The target is acetaldehyde dehydrogenase from Betaproteobacteria.

Target sequence: MVERVIPTPAAQALIDTLKKRHGPDLMFYQSHGCCDGSTPMCLKVGEMPLTPQDVRMGELAGVPFYAARAQYEYLQGGQVIIDAKPGGLGTFSLEDGENMHFAGTQRLWTDAESAWLQAHPLPGF

Starting nanobody sequence: QLQLVESGGGLVQAGGSMRLSCAASRNIADMAAGWHRQAPGKQRELVAKIANTVPDYADSVKGRFTISRDNTKNTVYLQMNSLKVEDTAVYYCAALDYPYNERYWGQGTQVTVSS

The predicted pose of the binder on its target:
């Protein structure tokens, strides 16, 4: 089993805090961006309507994680790792109210992980 | 290429009311819109936002402030009631294009609440 997105312990703790404050119906959205520009947003379900072009990549601490199809295709070469760091970025994302921000990095898949992912594509791929 | 212009700020007595307006240079109905504030020597904080039909508020203003928007006028409003001295700040209008995470800011309007 290979997870396409995973949280660090700090990110899991922040997500748990957000669930307590805002309720369990949350979502992540990996914004469109070139190269290194995208920080995932944490939103209440309903704040951003999803379209058929959005892909569910997995979940973080039980919260679904989405990206546009083109962004998923850009990111599919590695595992997305979501960390949490102190300091708000002045955004509309829910963690800004906790004076925190999420930060994403990737690691490349191993050959074995790549083979597993090719055998278990996301729906519609 | 989005401009946001705030208006409605000024001096008001504690317990009073004030309405801020933010005029957008184009249609922003498909964006999140909202208000941040920054008091002297403090960090900028989110006050209120509205995305789609879902408003959200900072705990410090919940029940006293109401965000709304009129998409036919490309305008976002912040109705501020029961104002306190600690509400004194520069209030900034903001808009965010969620899919692209592109943020736009106004230049700010001063709100001063006197005791």
């Amino acid at each position: 089993m290979v997870e396409r997105v995973i949280p660090t312990p700090a990110a899991q703790a922040l997500i748990d805090t957000l669930k307590k404050r805002h309720g369990p119906d949350l979502m992540f959205y990996q914004s469109h961006g070139c190269c290194d520009g995208s920080t995932p947003m944490c939103l209440k379900v309903g704040e951003m309507p999803l379209t058929p072009q959005d892909v569910r990549m997995g979940e973080l601490a039980g919260v679904p994680f989405y990206a546009a199809r083109a962004q998923y295709e850009y990111l599919q070469g590695g595992q997305v790792i979501i960390d949490a760091k102190p300091g708000g970025l002045g955004t509309f994302s829910l963690e800004d109210g906790e004076n925190m921000h999420f930060a994403g990095t990737q690691r490349l898949w191993t050959d074995a992980e790549s083979a597993w992912l090719q055998a278990h594509p996301l729906p519609g791929f | 290429q989005l401009q946001l212009v705030e208006s409605g700020g000024g001096l008001v007595q504690a317990g009073g009311s004030m309405r801020l307006s933010c005029a957008a240079s184009r249609n922003i109905a498909d964006m999140a819109a909202g208000w941040h504030r920054q008091a002297p020597g403090k960090q900028r904080e989110l006050v209120a936002k509205i995305a789609n039909t879902v408003p959200d508020y900072a705990d410090s203003v919940k029940g006293r402030f109401t965000i709304s928007r009129d998409n036919t006028k490309n305008t976002v409003y912040l109705q501020m009631n029961s104002l306190k001295v600690e509400d004194t700040a520069v209030y900034y209008c903001a808009a965010l294009d969620y899919p692209y995470n592109e943020r736009y800011w106004g230049q700010g309007t001063q709100v001063t609440v006197s005791s």

All structures here are computed, and every effect on binding is a prediction drawn from a model's assessment of the interface, with nothing measured.

## Round 1: Y98L

The substitution Y98L changes the binder's CDR3 loop (numbering is sequential along each chain, with no antibody scheme). Tyr98 rests against the target's Met41, Leu43 and Met48. Predicted binding is essentially unchanged, so the starting design remains the current lead. Leucine reaches both methionines but loses Leu43, which suggests that a smaller hydrophobic side chain covers enough of this nonpolar patch.

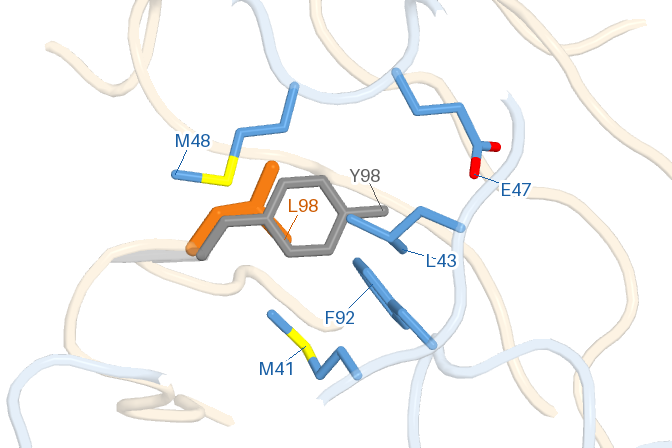
Y98L beside the target's Met41, Leu43 and Met48, with the old side chain gray, the new one orange and target residues blue. In every panel, a dashed line is a polar contact in that particular model; the text goes by what most predictions agree on, which may be fewer bonds.

## Round 2: Y98A and P99T

Y98A trims the same tyrosine to alanine, while P99T replaces a proline that touches the target's His32 and Met48 and shares a backbone hydrogen bond with His32. The result is a large predicted loss. The model cannot place this variant with confidence, leaving no contacts to interpret. Uncovering the nonpolar patch is a plausible cause, although either substitution could contribute.

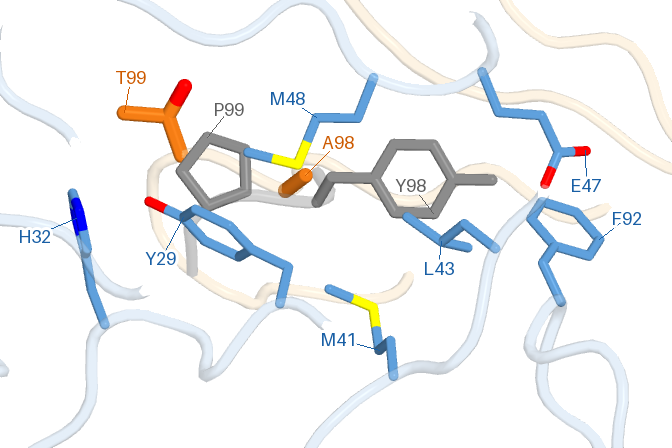
Y98A and P99T laid onto the earlier design's pose, near the target's His32, Met41, Leu43 and Met48.

## Round 3: A95V

A95V enlarges a CDR3 alanine that only grazes the target's Phe92. By the model, the variant is about as likely to bind as the current lead, and Ala95 stays. Valine also makes only marginal contact with Phe92, so its extra carbons appear to add little to the interface.

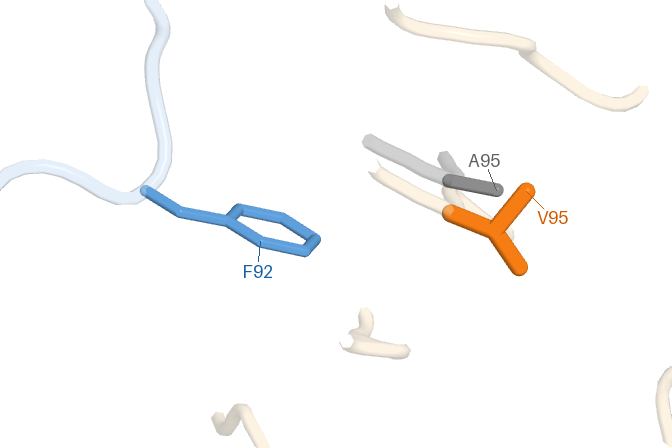
A95V near the target's Phe92.

## Round 4: L96H and P99S

L96H and P99S both fall in CDR3. Leu96 lies against the target's Phe92, and Pro99 meets the target's His32 and Met48. Together they bring a large predicted gain, and this variant becomes the current lead.

His96 touches the target's Thr91 as well as Phe92 and hydrogen-bonds to the Phe92 backbone. Ser99 keeps the backbone bond to His32 without proline's nonpolar contacts. Elsewhere, the binder's Asn52 and Asn101 reach the target's Glu47 and Thr39, respectively, while a salt bridge from binder Asp59 to target Arg21 disappears. Histidine may suit this spot because its ring offers both a flat surface and polar nitrogens, but the gain belongs to the pair.

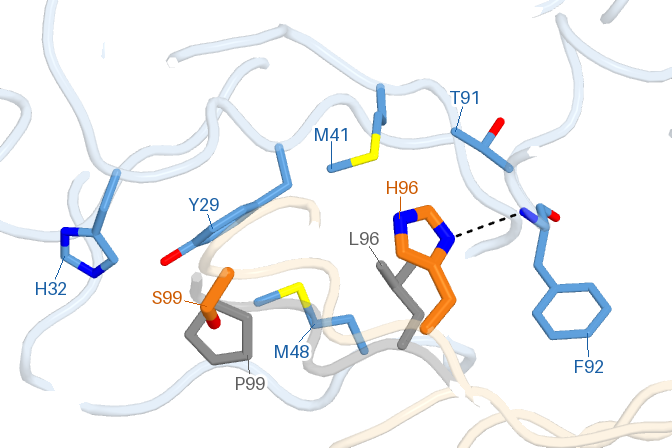
L96H and P99S with the target's His32, Met48, Thr91 and Phe92.

## Round 5: A32R

In CDR1, A32R replaces an alanine whose methyl group meets the target's Phe92. Predicted binding is sharply reduced, and no reliable arrangement of the complex emerges. A long, charged arginine is probably hard to accommodate where a methyl sits against an aromatic ring.

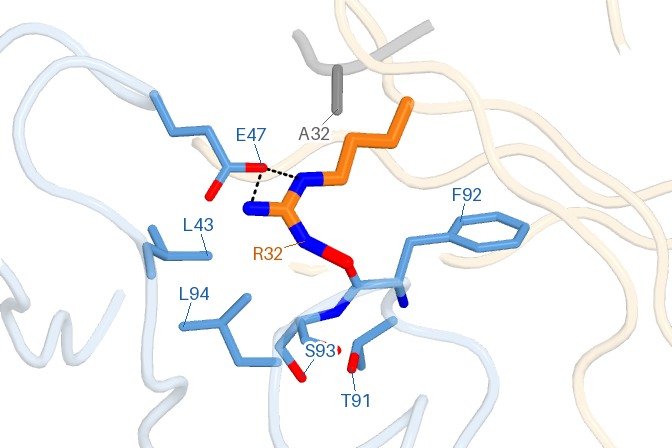
A32R among the target's Leu43, Glu47, Phe92 and Leu94.

## Round 6: G34Y

G34Y adds an aromatic ring in CDR1, where glycine has only glancing contact with the target's Phe92. The model finds this variant far less likely to bind and cannot settle on a position for it. Since glycine has no side chain, one reading is that it leaves room for Phe92 and tyrosine fills that room.

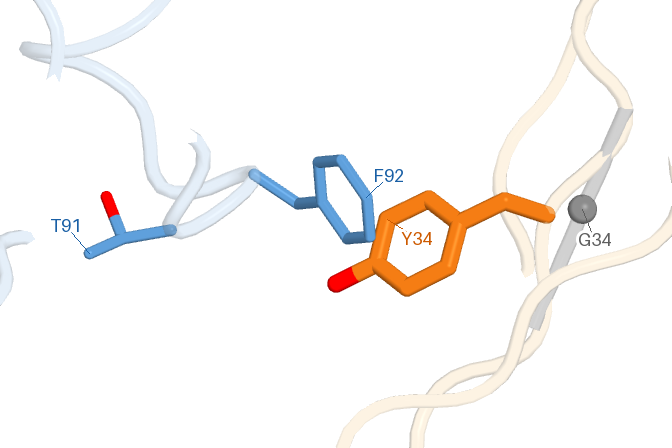
G34Y next to the target's Thr91 and Phe92.

## Round 7: H96R and S99P

H96R replaces the histidine that contacts the target's Thr91 and Phe92, and S99P restores proline where serine bonds through its backbone to the target's His32. This is a predicted loss, so the current lead keeps His96 and Ser99.

Arg96 still touches Thr91 and Phe92 but lacks the hydrogen bond to the Phe92 backbone. Pro99 recovers its contacts with the target's His32 and Met48. The missing bond may explain the loss, though the return of proline could also matter.

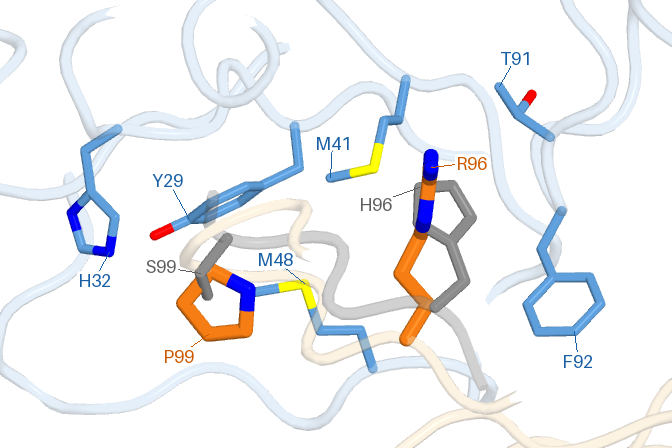
H96R and S99P with the target's His32, Met48, Thr91 and Phe92.

## Round 8: H96I and N101I

H96I and N101I put isoleucine at two polar CDR3 positions: His96, beside the target's Thr91 and Phe92, and Asn101, beside its Thr39. Predicted binding falls steeply. Ile96 retains contact with Phe92 but loses Thr91 and the hydrogen bond, while Ile101 trades Thr39 for the target's Ser31 and Met41. Nonpolar surface seems a poor replacement for polar groups here, although the two effects cannot be separated.

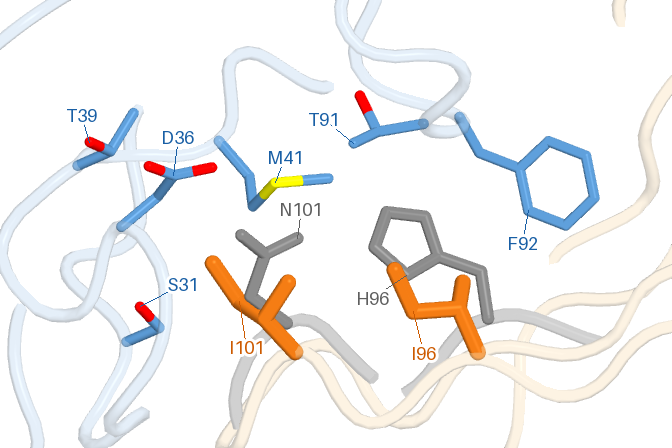
H96I and N101I near the target's Ser31, Thr39, Met41, Thr91 and Phe92.

## Round 9: H96Y

H96Y alone swaps the histidine bonded to the target's Phe92 backbone for a larger aromatic residue. A large predicted loss follows. Tyr96 touches the target's Met41, Thr91 and Phe92, yet the hydrogen bond is gone, and the binder's Asn101 leaves the target's Thr39. This single substitution suggests that histidine's size and the placement of its nitrogens matter more than a broader contact surface.

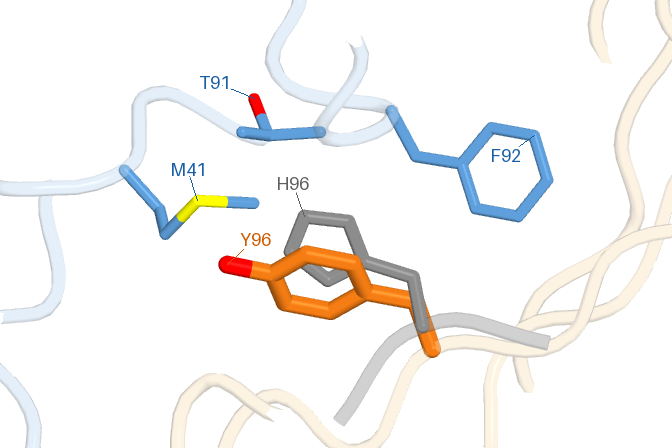
H96Y beside the target's Met41, Thr91 and Phe92.

## Round 10: A32M

A32M gives the binder a flexible, nonpolar side chain where alanine meets the target's Phe92. The variant is less likely to bind, by the model, and Ala32 is retained.

Met32 reaches the target's Leu43 and Glu47 as well as Phe92, but the surrounding contacts shift. The binder's Asn52 loses its hydrogen bond to the target's Gly46 backbone, and the binder's Asp56 comes close to Glu47, another negative charge. As with arginine, extra bulk at this position probably disturbs the fit.

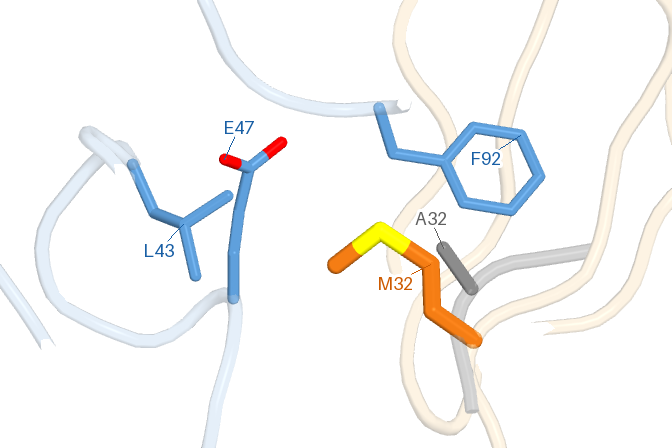
A32M with the target's Leu43, Glu47 and Phe92.

## Round 11: Y100E

Y100E puts an acidic residue in place of the CDR3 tyrosine that leans on the target's His32. Predicted binding stays about level, and the current lead keeps Tyr100. Glu100 hydrogen-bonds to His32, so one kind of interaction may stand in for another. The binder's His96 also gains a bond to the target's Thr91 backbone while losing its close packing with Phe92.

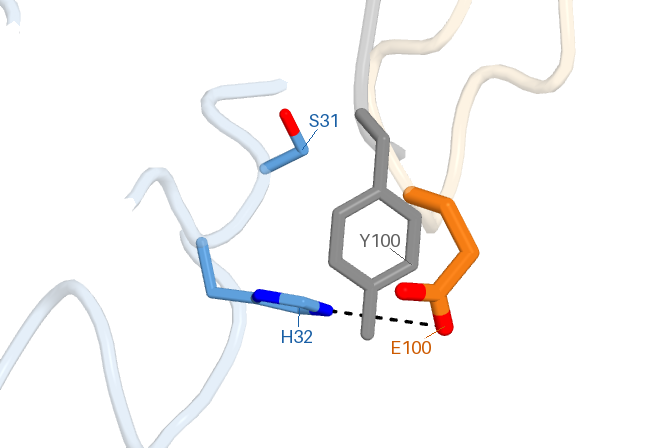
Y100E near the target's Ser31 and His32.

## Round 12: V54W and N101L

V54W changes a CDR2 valine lying against the target's Gly46 and Glu47, and N101L changes the asparagine next to the target's Thr39. Predicted binding is reduced, and neither is kept. Trp54 touches Gly46 but no longer Glu47, while Leu101 holds Thr39 and adds the target's Met41. Tryptophan may be too bulky for its site, or position 101 may prefer a polar residue.

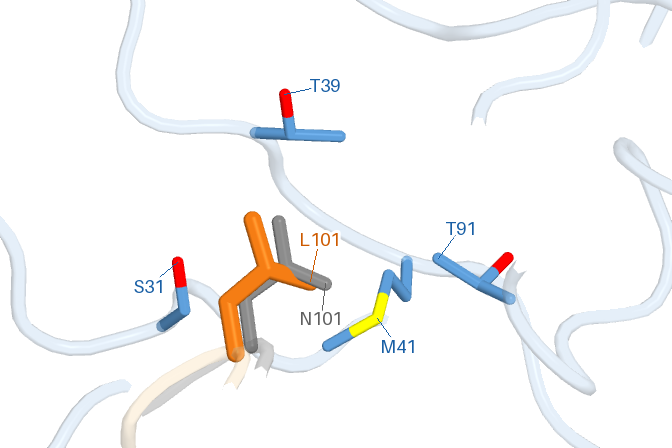
N101L among the target's Ser31, Thr39, Met41 and Thr91.

## Round 13: G34Y and Y98W

G34Y is now paired with Y98W. Gly34 scarcely meets the target's Phe92, whereas Tyr98 in the current lead touches the target's Met41, Leu43, Met48 and Phe92. The predicted loss is large, with no trustworthy model of the complex. G34Y alone has a similar effect in round 6, so this says little about tryptophan at position 98.

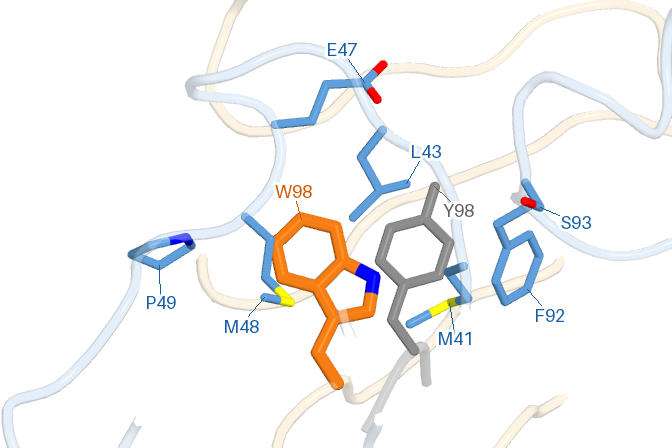
Y98W beside the target's Met41, Leu43, Met48 and Phe92.

## Round 14: V54I

V54I adds one carbon to the CDR2 valine that contacts the target's Gly46 and Glu47. Predicted binding is improved, and Ile54 joins His96 and Ser99 in the current lead. Isoleucine has the same partners as valine, while the binder's His96 and Tyr98 lose their packing against the target's Phe92. A slightly longer branched side chain may fit the target's loop more snugly, but the contacts do not explain the gain.

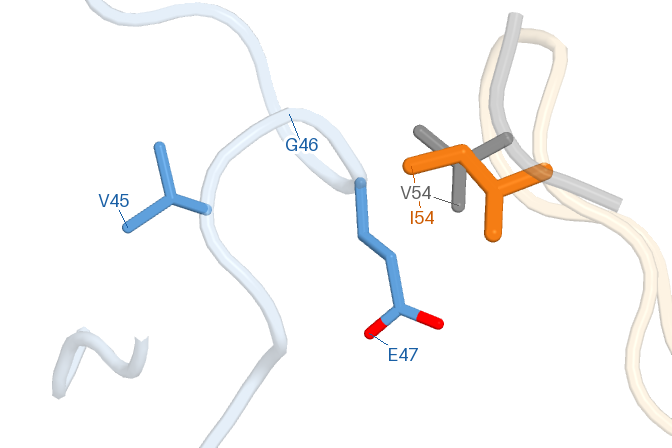
V54I next to the target's Val45, Gly46 and Glu47.

## Round 15: N101T

N101T exchanges the asparagine beside the target's Thr39 for another small polar residue. The model sees no real change in binding, so Asn101 stays. Thr101 touches the target's Gly37 instead, and the salt bridge from binder Asp59 to target Arg21 returns. Position 101 seems able to change partners at little cost, at least with a side chain of this kind.

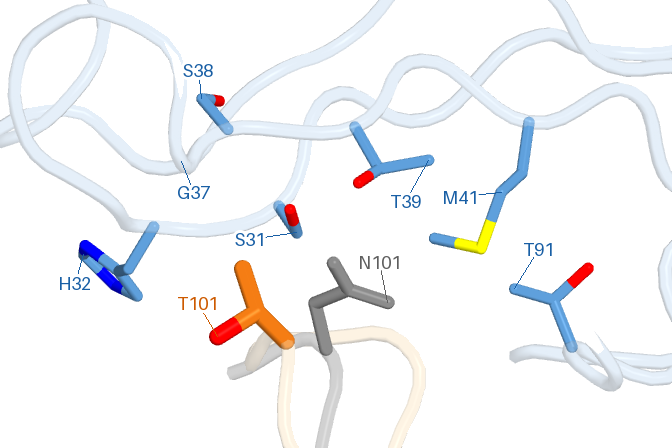
N101T near the target's Gly37, Ser38 and Thr39.

## Round 16: G34I

G34I places a branched side chain where the binder's glycine just brushes the target's Phe92. The outcome is a predicted loss. Ile34 does make contact with Phe92, but the binder's Ala32 loses its own contact with that residue. Together with G34Y, this suggests that a side chain here crowds Phe92 out of its preferred position.

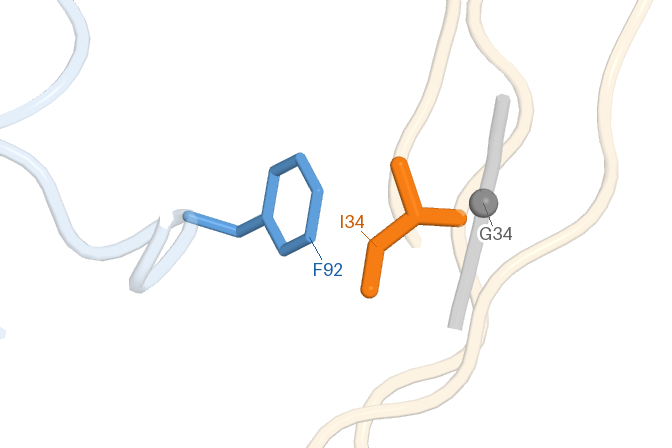
G34I with the target's Phe92.

## Round 17: Y98F

Y98F removes the hydroxyl from Tyr98, which in the current lead touches the target's Met41, Leu43 and Met48 and hydrogen-bonds to its Phe92 backbone. By the model, the variant is more likely to bind, and it becomes the current lead.

Phe98 keeps the nonpolar contacts and also rests against Phe92. The binder's His96 regains both its packing with Phe92 and its bond to that backbone, and framework Trp105 meets the target's Gly90. The hydroxyl may have competed with histidine for the same partner, in which case removing it lets each residue do the job it suits.

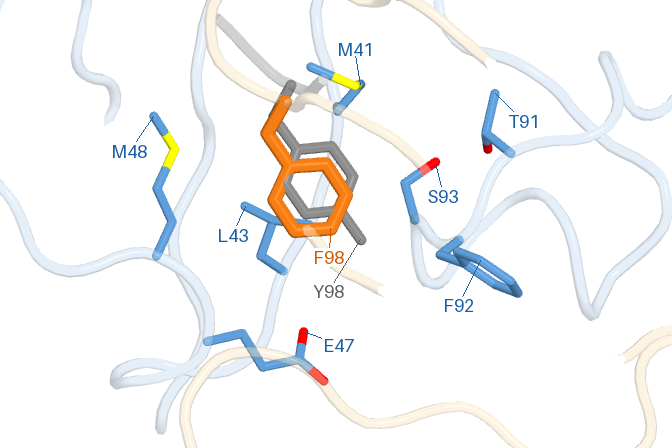
Y98F among the target's Met41, Leu43, Met48 and Phe92.

## Round 18: H96I and N101Y

H96I and N101Y replace two hydrogen-bonding binder residues: His96, linked to the target's Phe92 backbone, and Asn101, now linked to its Thr39. Predicted binding is greatly reduced. Ile96 merely touches Phe92, and Tyr101 lies against the target's Met41 and Thr91. Losing both bonds is a likely cause, consistent with round 8, though neither round tests H96I alone.

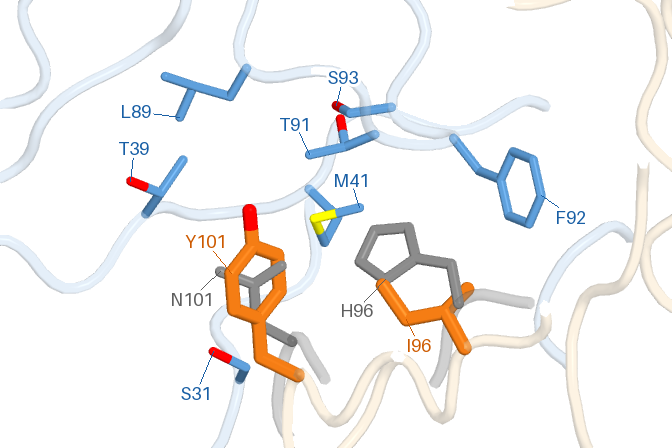
H96I and N101Y with the target's Thr39, Met41, Thr91 and Phe92.

## Round 19: F98T and Y100N

F98T and Y100N turn two CDR3 rings into small polar side chains. Phe98 covers the target's Met41, Leu43, Met48 and Phe92, and Tyr100 leans on its His32. The pair produces a large predicted loss and is not kept.

Thr98 reaches only the methionines, and Asn100 hardly engages the target. The binder's His96, Ser99 and Asn101 all lose their hydrogen bonds to the target as well. Because position 100 tolerates glutamate, the loss of hydrophobic bulk at 98 is the likelier cause, but that remains an inference.

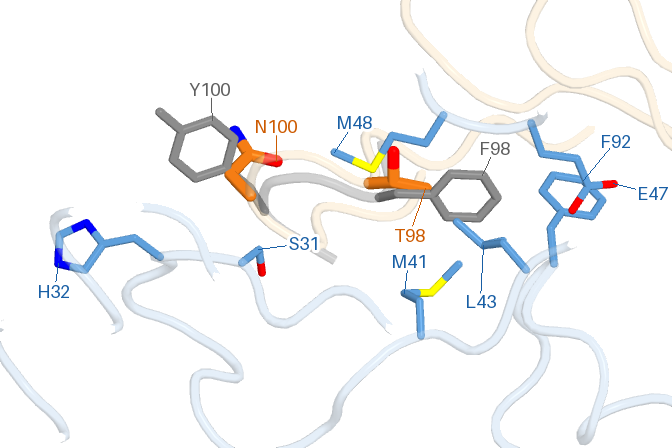
F98T and Y100N near the target's His32, Met41, Leu43, Met48 and Phe92.

## The final design

The best design in the series carries V54I, L96H, Y98F and P99S. Its predicted binding is far better than that of the start, and its interface is modelled with confidence.

Final sequence: QLQLVESGGGLVQAGGSMRLSCAASRNIADMAAGWHRQAPGKQRELVAKIANTIPDYADSVKGRFTISRDNTKNTVYLQMNSLKVEDTAVYYCAAHDFSYNERYWGQGTQVTVSS

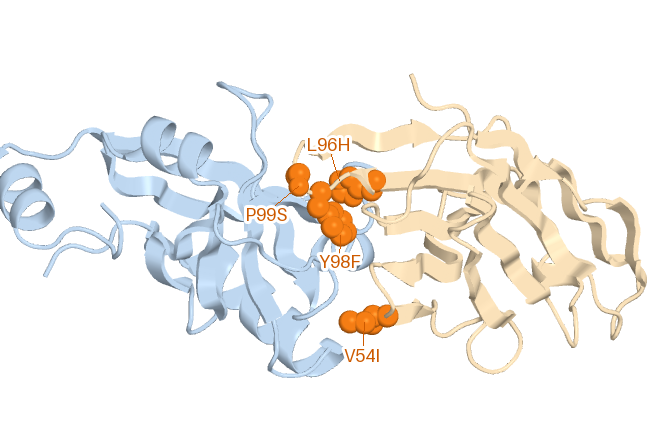
The whole final complex, with the target pale blue, the binder pale orange and the side chains that differ from the start as orange spheres.

## What this target wants

The predictions favor a binder that encloses the target's Phe92. The binder's Ala32, His36, Leu46, Lys49, Ala94, His96 and Phe98 all contact it, with Lys49 and His96 also bonding to its backbone. Alanine at 32 and glycine at 34 appear to leave the necessary room. Histidine is favored at 96, where every variant that replaces it fares worse. Position 98 does best with phenylalanine over the target's Met41, Leu43 and Met48, although tyrosine and leucine are workable.

Around this center, the model prefers isoleucine at binder position 54, against the target's Gly46 and Glu47, alongside a salt bridge from Lys49 to Glu47 and a hydrogen bond from Asn52 to the Gly46 backbone. The binder's Ser99 holds the target's His32 through a backbone bond. Position 100 accepts tyrosine or glutamate, and 101 accepts asparagine or threonine.

The predictions argue against bulk at binder positions 32 and 34 and against giving up His96. Small side chains at 98, tryptophan at 54 and large hydrophobic residues at 101 also look unfavorable, though that evidence comes only from paired substitutions.